# Designing a minibinder for mitosis protein dim1

The target is mitosis protein dim1.

Target sequence: MSYFLPHLHSGWHVDQAILSEQERLVVIRFGRDHDEECIKQDEVLYRIAEKVVNMAVIYLVDIDEVPDFNKMYELYDRTTIMFFYRNKHMMIDLGTGNNNKINWPLEDKQEMIDIIETIFRGARKGKGLVISPKDYSTRHRY

Starting binder: MSKKEEIEKLIEKIVKKFEKLGIELIPKVDLPDPEELKNYKIVGVYAKIKLKDGSIKYAYTVEEAKKIVKEHGGKSAQPGVKLEPV

The two are predicted to dock like this:
């Protein structure tokens, strides 16, 4: 099994990856490879990548190497996952008040698979916003 | 005229039209190196429009961009170019 997820090394490569994929969800983790939160998130993404390969392609982007989107996508958190389908930024209601991204390390593999599947199926039906199968509004409570 | 210069001119036309929309303009994404760019053809020019809710919509024409801003409100736009391998 390959250890690495593919990286996109320029703003142009990021946009081309989003624009060129016609069948699968494009999943992008923005952050820094050596950040502890990104390491946690990337472990999950790496472990599920093959399991979701028919629904999604997963890319990593270093926000220092590719600063082109930092303002546009408001990439101010240590780790950010965004989802795109056929040039459409897919939103998901996670219960957090931010429907545009996952901006914390979601460490459960099955939860991430379920989110990807939910977004993929909604996107294929023409939806721009889906409801997360799990509510994350209490992730900070304990 | 080089392909990079051709792309830059196309983006300048879009930027001028987006200035008239009254939203913040974000610099275009970087282009590939000229050598890599030889392997691609220009398919179109687009703008990414950030809406009031933070979501992103792509517009491929000025008319489409006007409709998006009118219907959803627009905070900012980032121009780009769509390329395909030759």
């Amino acid at each position: 099994m390959s250890y690495f997820l593919p990286h996109l090394h320029s703003g142009w490569h990021v946009d081309q990856a989003i624009l060129s994929e016609q069948e699968r969800l494009v999943v992008i983790r923005f952050g820094r490879d050596h950040d502890e939160e990104c390491i946690k998130q990337d472990e999950v993404l790496y472990r599920i990548a093959e399991k979701v390969v028919n629904m999604a392609v997963i890319y990593l982007v270093d926000i220092d190497e590719v600063p082109d989107f930092n303002k546009m996508y408001e990439l101010y958190d240590r780790t950010t996952i965004m989802f795109f389908y056929r040039n459409k930024h897919m939103m998901i209601d996670l219960g957090t008040g931010n429907n545009n991204k996952i901006n914390w390390p979601l460490e459960d593999k099955q939860e991430m698979i379920d989110i990807i599947e939910t977004i993929f199926r909604g996107a294929r039906k023409g939806k721009g916003l889906v409801i997360s199968p799990k509510d994350y509004s209490t992730r900070h409570r304990y | 005229m080089s392909k990079k210069e051709e792309i830059e001119k196309l983006i300048e036309k879009i930027v001028k039209k987006f200035e008239k929309l009254g939203i913040e303009l974000i610099p275009k994404v970087d282009l590939p190196d000229p050598e890599e760019l030889k392997n691609y053809k220009i398919v179109g020019v687009y703008a990414k429009i950030k809406l009031k809710d933070g979501s992103i919509k792509y517009a491929y024409t000025v008319e489409e961009a006007k409709k998006i801003v009118k219907e959803h409100g627009g905070k900012s736009a980032q121009p780009g170019v769509k390329l395909e391998p030759v």

All structures and binding effects here are computed and would need experiments to confirm them.

## The binder's strands and neighboring loops

Problem: In trial 1, what do Y40->D and K82->F do together? The binder's Y40 rests against the target's W12, and its K82 against the target's L19.

Solution: Predicted binding is weaker, so the parent sequence stays. F82 reaches the target's Q16 and L19, but D40 only grazes W12. Losing the aromatic contact may be the cost, though the changes are not tested separately.

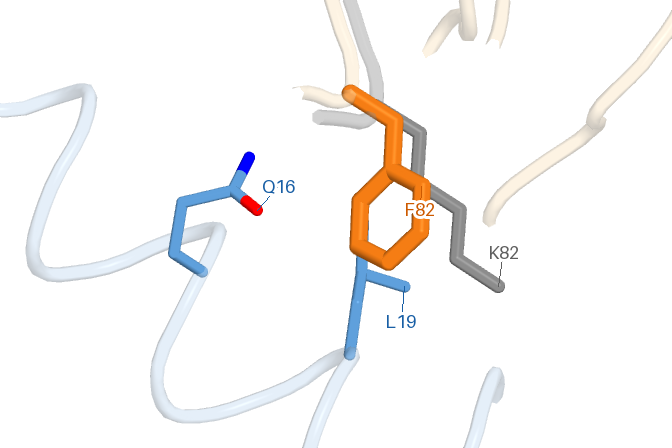
K82->F near Q16 and L19, with the old side chain gray, the new one orange and target residues blue. The close-ups each come from a single predicted structure, whose polar contacts are dashed; a bond that most other predictions lack is treated as absent in the text.

Problem: Trial 2 makes G54->L on the binder's second strand, where glycine just brushes the target's H89 and N100. What does a side chain do here?

Solution: The calculation disfavors it. No reliable binding arrangement emerges, so contacts cannot explain why. Perhaps the backbone needs glycine's flexibility.

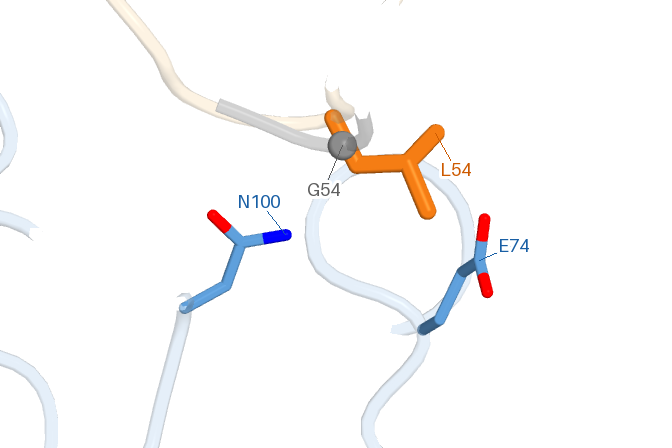
G54->L with the target's E74 and N100.

Problem: How does I56->L fare in trial 3? This second-strand isoleucine touches the target's M72, Y73 and H89, and its backbone hydrogen-bonds to H89.

Solution: The modelled interaction gets weaker. Leucine keeps those partners and adds the target's F84, but hydrogen bonds from the binder's K48 and L83 disappear. Isoleucine's branching near the backbone may suit the strand better.

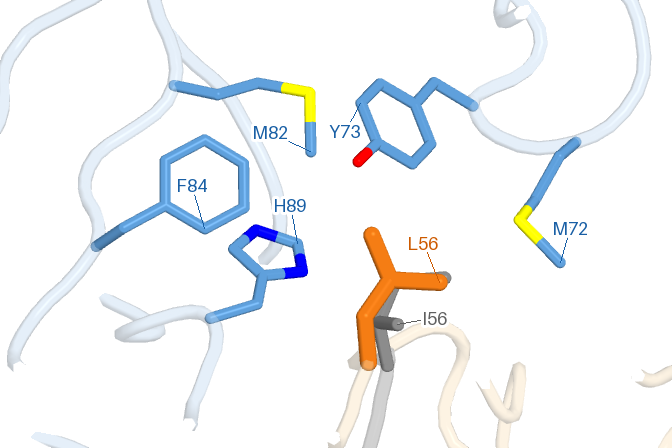
I56->L among the target's M72, Y73, M82, F84 and H89.

Problem: Trial 4 tries K50->E on the first strand. The lysine touches the target's M72, hydrogen-bonds to its backbone and forms a salt bridge with the target's E74. What does reversing the charge do?

Solution: Predicted binding weakens. E50 still touches M72, but loses both polar links and puts negative charge beside E74, where repulsion is likely.

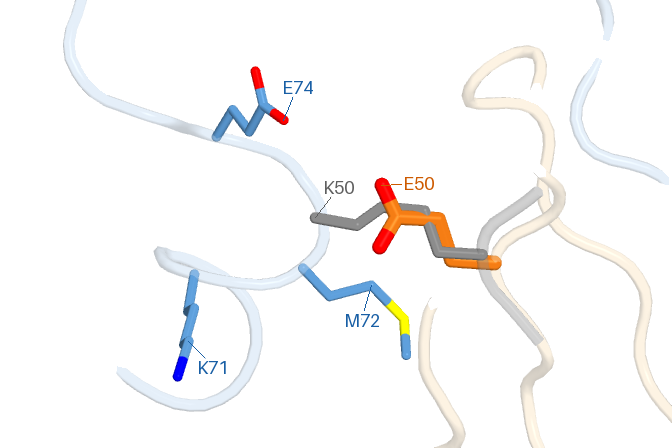
K50->E with the target's K71, M72 and E74.

Problem: What happens when trial 5 combines E24->R and L83->Y? The binder's loop residue E24 forms a salt bridge with the target's K71, while L83 touches the target's W12 and bonds through its backbone to Q16.

Solution: The pair is disfavored by the calculation. Y83 preserves leucine's contacts, while R24 finds no lasting partner. The lost charge pairing is a plausible cause, but tyrosine could contribute.

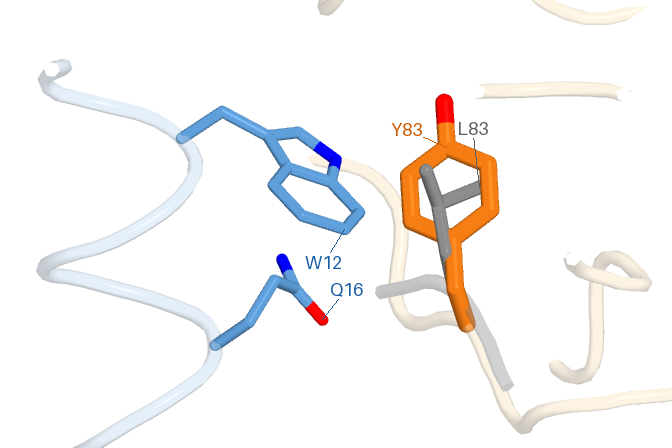
L83->Y beside the target's W12 and Q16.

Problem: In trial 6, how does Q78->E behave? This third-strand glutamine lies against the target's F69 and M72 and hydrogen-bonds to the backbone of its D68.

Solution: The modelled interaction weakens, and the starting design remains the parent sequence. E78 retains only M72. A negative charge probably sits poorly between hydrophobic side chains and the acidic D68.

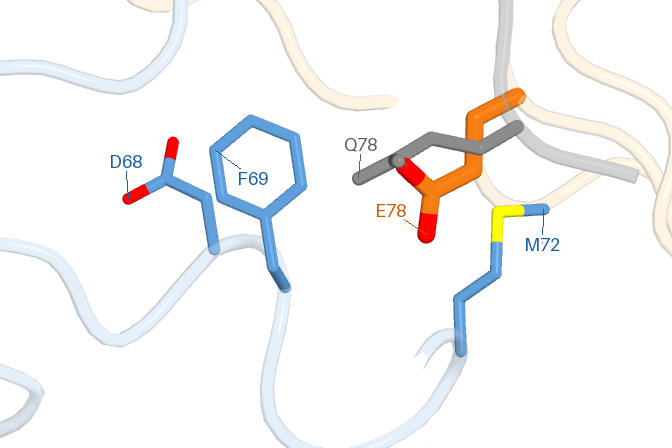
Q78->E with the target's D68, F69 and M72.

## Around the target's D15 and L19

Problem: Trial 7 makes Y46->F on the first strand. The tyrosine touches the target's D15 and L19 and hydrogen-bonds to D15. What does removing its hydroxyl do?

Solution: Predicted binding is stronger, and F46 enters the parent sequence. The ring keeps both neighbors, and the binder's K28 gains a salt bridge with the target's D68. The hydrogen bond may not have repaid the cost of taking a hydroxyl out of water.

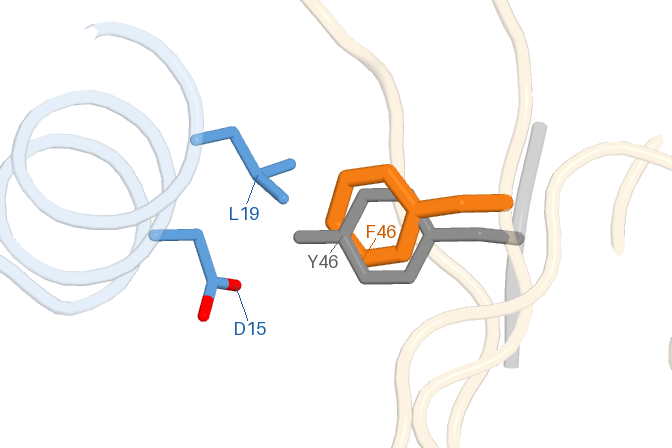
Y46->F against the target's D15 and L19.

Problem: What comes of I14->L with Y60->F in trial 8? The binder's I14, in the first helix, has no consistent target contact, and its loop residue Y60 now only skims the target's L19.

Solution: The modelled interaction gets stronger, and both changes carry forward. F60 settles against L19, while L14 stays off the interface. Better hydrophobic contact is a reasonable explanation, though neither change can be credited alone.

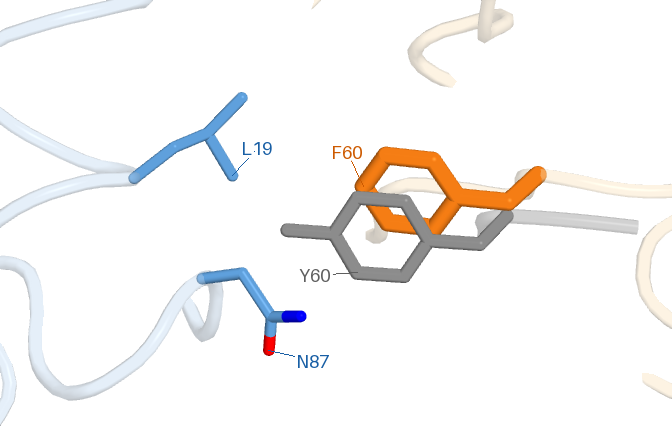
Y60->F near the target's L19 and N87.

## The loop near the target's D68 and the flanking tyrosines

Problem: Trial 9 tests E24->Q, neutralizing the binder's salt-bridge partner for the target's K71. How does a similar shape without the charge fare?

Solution: The calculation disfavors it. Q24 makes no persistent contact, and the binder's nearby V29 loses contacts too. The negative charge may help position this loop.

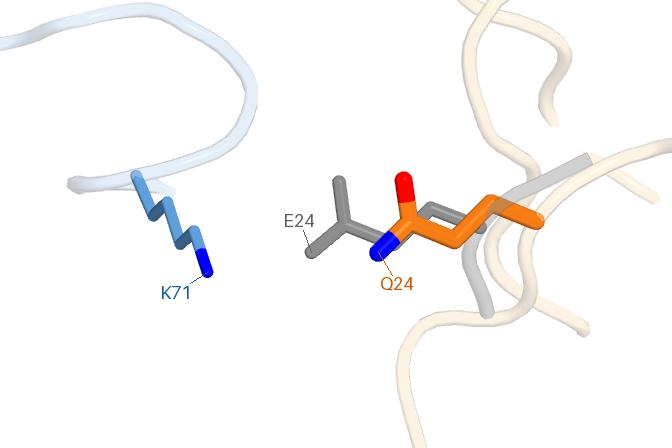
E24->Q near the target's K71.

Problem: What does V29->W do in trial 10? The loop valine nestles among the target's G11, W12, D68 and F69.

Solution: Binding is predicted to be weaker. W29 holds none of those contacts, and the binder's D30 loses its backbone bond to D68. Tryptophan is probably too large for this spot.

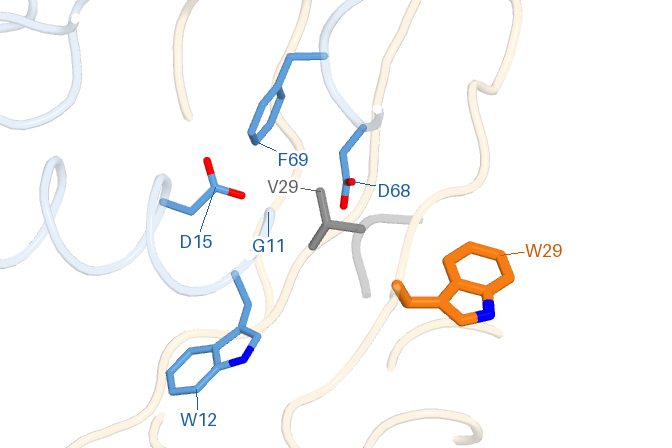
V29->W with the target's G11, W12, D15, D68 and F69.

Problem: Trial 11 pairs D30->Y with Y58->F. The binder's D30 bonds through its backbone to the target's D68, despite their like charges. Y58, on the second strand, hydrogen-bonds to the target's D15 and touches I18, L19 and N87. What follows?

Solution: The modelled interaction gets much weaker. Y30 leans on D68 without the backbone bond, and F58 keeps its other neighbors but cannot hydrogen-bond to D15. Either loss could outweigh relief of the charge repulsion.

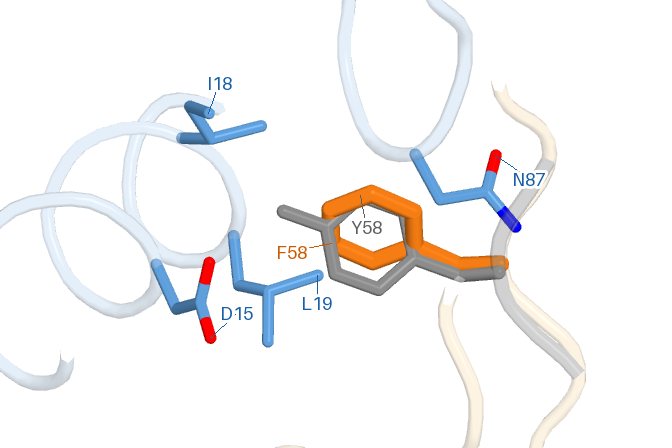
Y58->F with the target's D15, I18, L19 and N87.

Problem: In trial 12, how does Y58->F fare alongside Q78->M? The binder's Y58 again starts with its bond to the target's D15, and Q78 with its links to the target's D68, F69 and M72.

Solution: Predicted binding is weaker. M78 touches all three neighbors without hydrogen bonding, while F58 loses D15 and L19. Both trials with F58 fall behind, which suggests the hydroxyl matters, although neither isolates it.

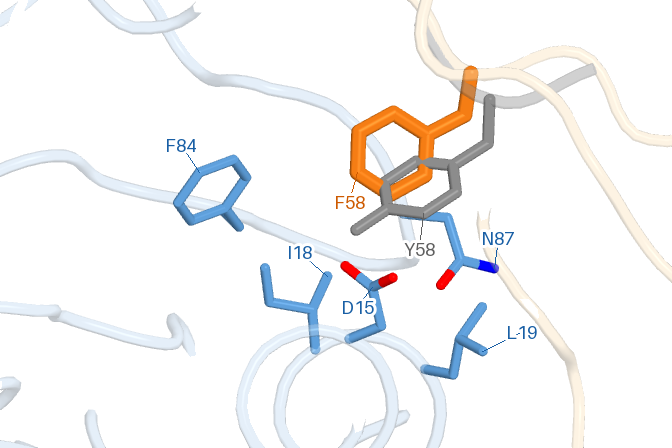
Y58->F among the target's D15, I18, L19, F84 and N87.

Problem: Trial 13 makes Y40->L on the first strand, where tyrosine lies against the target's W12. How does an aliphatic side chain compare?

Solution: The calculation strongly disfavors it, leaving trial 8's design as the parent sequence. Leucine still touches W12, so the contacts do not readily explain the size of the drop. Together with trial 1, it suggests that a broad ring suits the tryptophan.

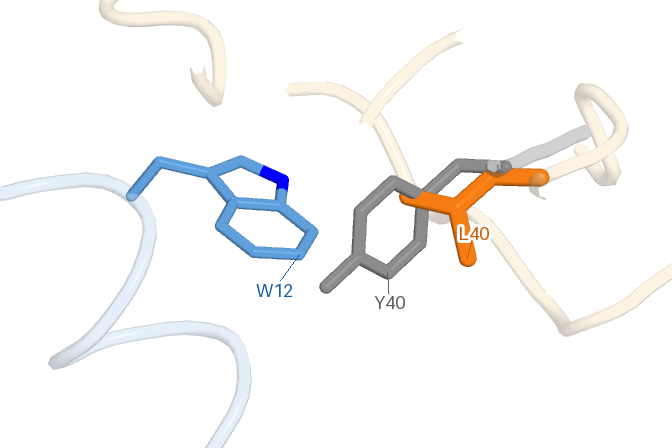
Y40->L beside the target's W12.

## The strands across the target's F69, M72 and D15

Problem: What does Q78->I do in trial 14? The binder's glutamine still touches the target's F69 and M72 and bonds to the backbone of D68.

Solution: Predicted binding strengthens, and I78 joins the parent sequence. Isoleucine gives up the hydrogen bond but keeps F69 and M72, probably matching their hydrophobic surface better. The binder's D30 gains backbone links to the target's G11 and W12. The E24 salt bridge and some V29 contacts vanish, so these appear dispensable here.

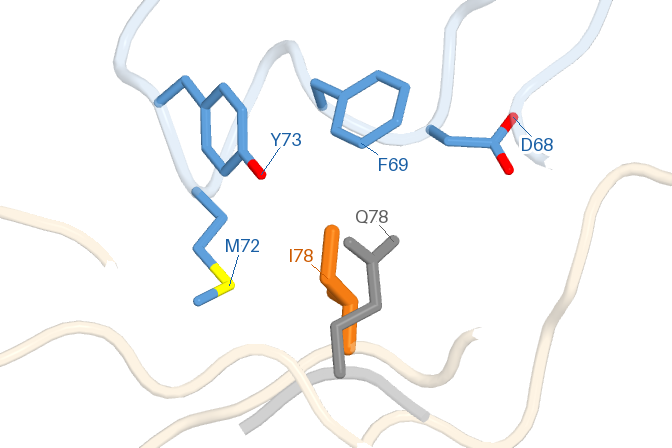
Q78->I with the target's D68, F69, M72 and Y73.

Problem: Trial 15 tries Y58->N. The binder's tyrosine spans the target's D15, I18, L19 and N87, hydrogen-bonding to D15. What does a small polar residue do instead?

Solution: The modelled interaction becomes far weaker. N58 offers only a hydrogen bond to N87. It seems too short to cover I18 and L19 or reach D15.

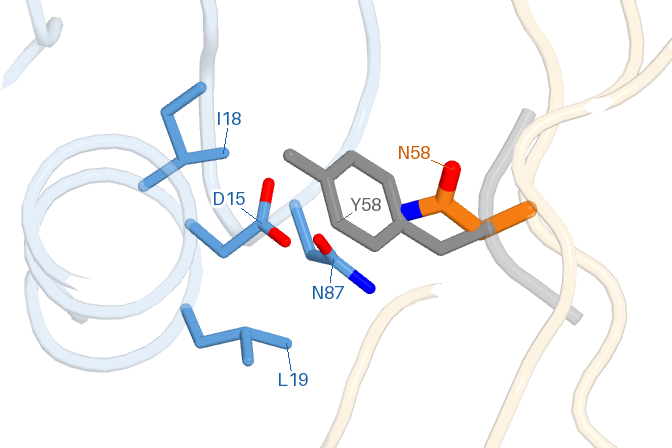
Y58->N with the target's D15, I18, L19 and N87.

Problem: In trial 16, how does I78->Y fare, where the binder's isoleucine meets the target's F69 and M72?

Solution: Predicted binding drops sharply. Y78 touches only M72, and the binder's K50, I56 and Y58 also lose contacts. The large ring probably fits poorly and shifts the sheet.

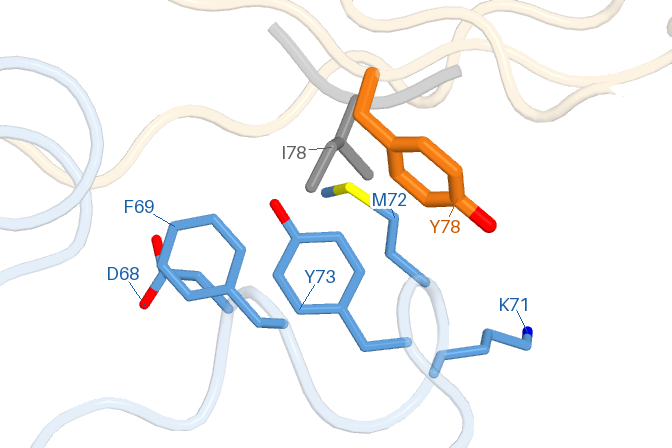
I78->Y among the target's D68, F69, K71, M72 and Y73.

Problem: Trial 17 combines F46->Y and I49->F on the first strand. The binder's F46 rests on the target's D15 and L19, while I49 scarcely reaches the target's M72. What is their joint effect?

Solution: The pair is heavily disfavored by the calculation. Y46 regains its hydrogen bond to D15, F49 remains marginal, and the binder's D30 loses its bond to the target's D68. Trial 7 already argues against Y46, and the bulkier F49 may also disturb the fold.

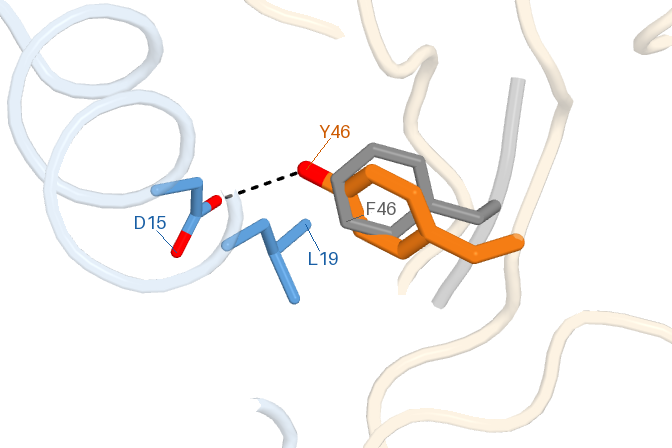
F46->Y against the target's D15 and L19.

## The whole interface

The best design comes from trial 14 and carries I14->L, Y46->F, Y60->F and Q78->I. Its predicted binding is much stronger than the starting design's, and its interface is modelled with confidence.

Final binder: MSKKEEIEKLIEKLVKKFEKLGIELIPKVDLPDPEELKNYKIVGVFAKIKLKDGSIKYAFTVEEAKKIVKEHGGKSAIPGVKLEPV

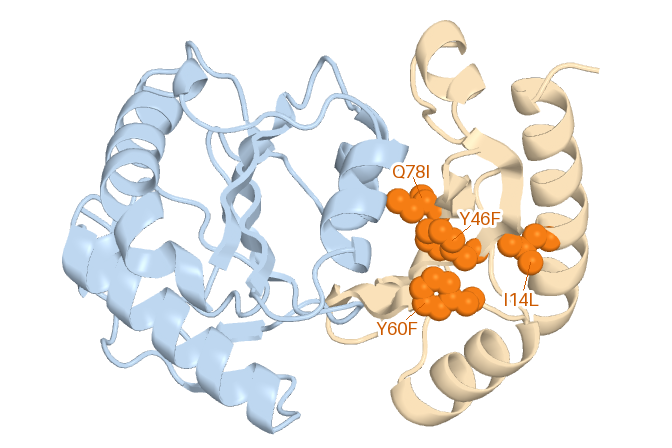
The final complex, with the target pale blue, the binder pale orange and changed side chains as orange spheres.

The predictions favor covering the target's hydrophobic patches with side chains of the right shape. On the binder, that means tyrosine at 40 against the target's W12, phenylalanine at 46 and probably 60 against L19, and isoleucines at 56 and 78 around M72, Y73 and F69.

Selected polar contacts complete the modelled interface. The binder's Y58 combines a ring over the target's I18 and L19 with a hydrogen bond to D15. Its K48 and K50 pair with the target's D15 and E74, and its D30 anchors the loop through backbone hydrogen bonds.

The calculations argue against negative charge at binder positions 50 and 78, large rings at 29 and 78, smaller side chains at 40 and 58, and leucine in place of G54 or I56.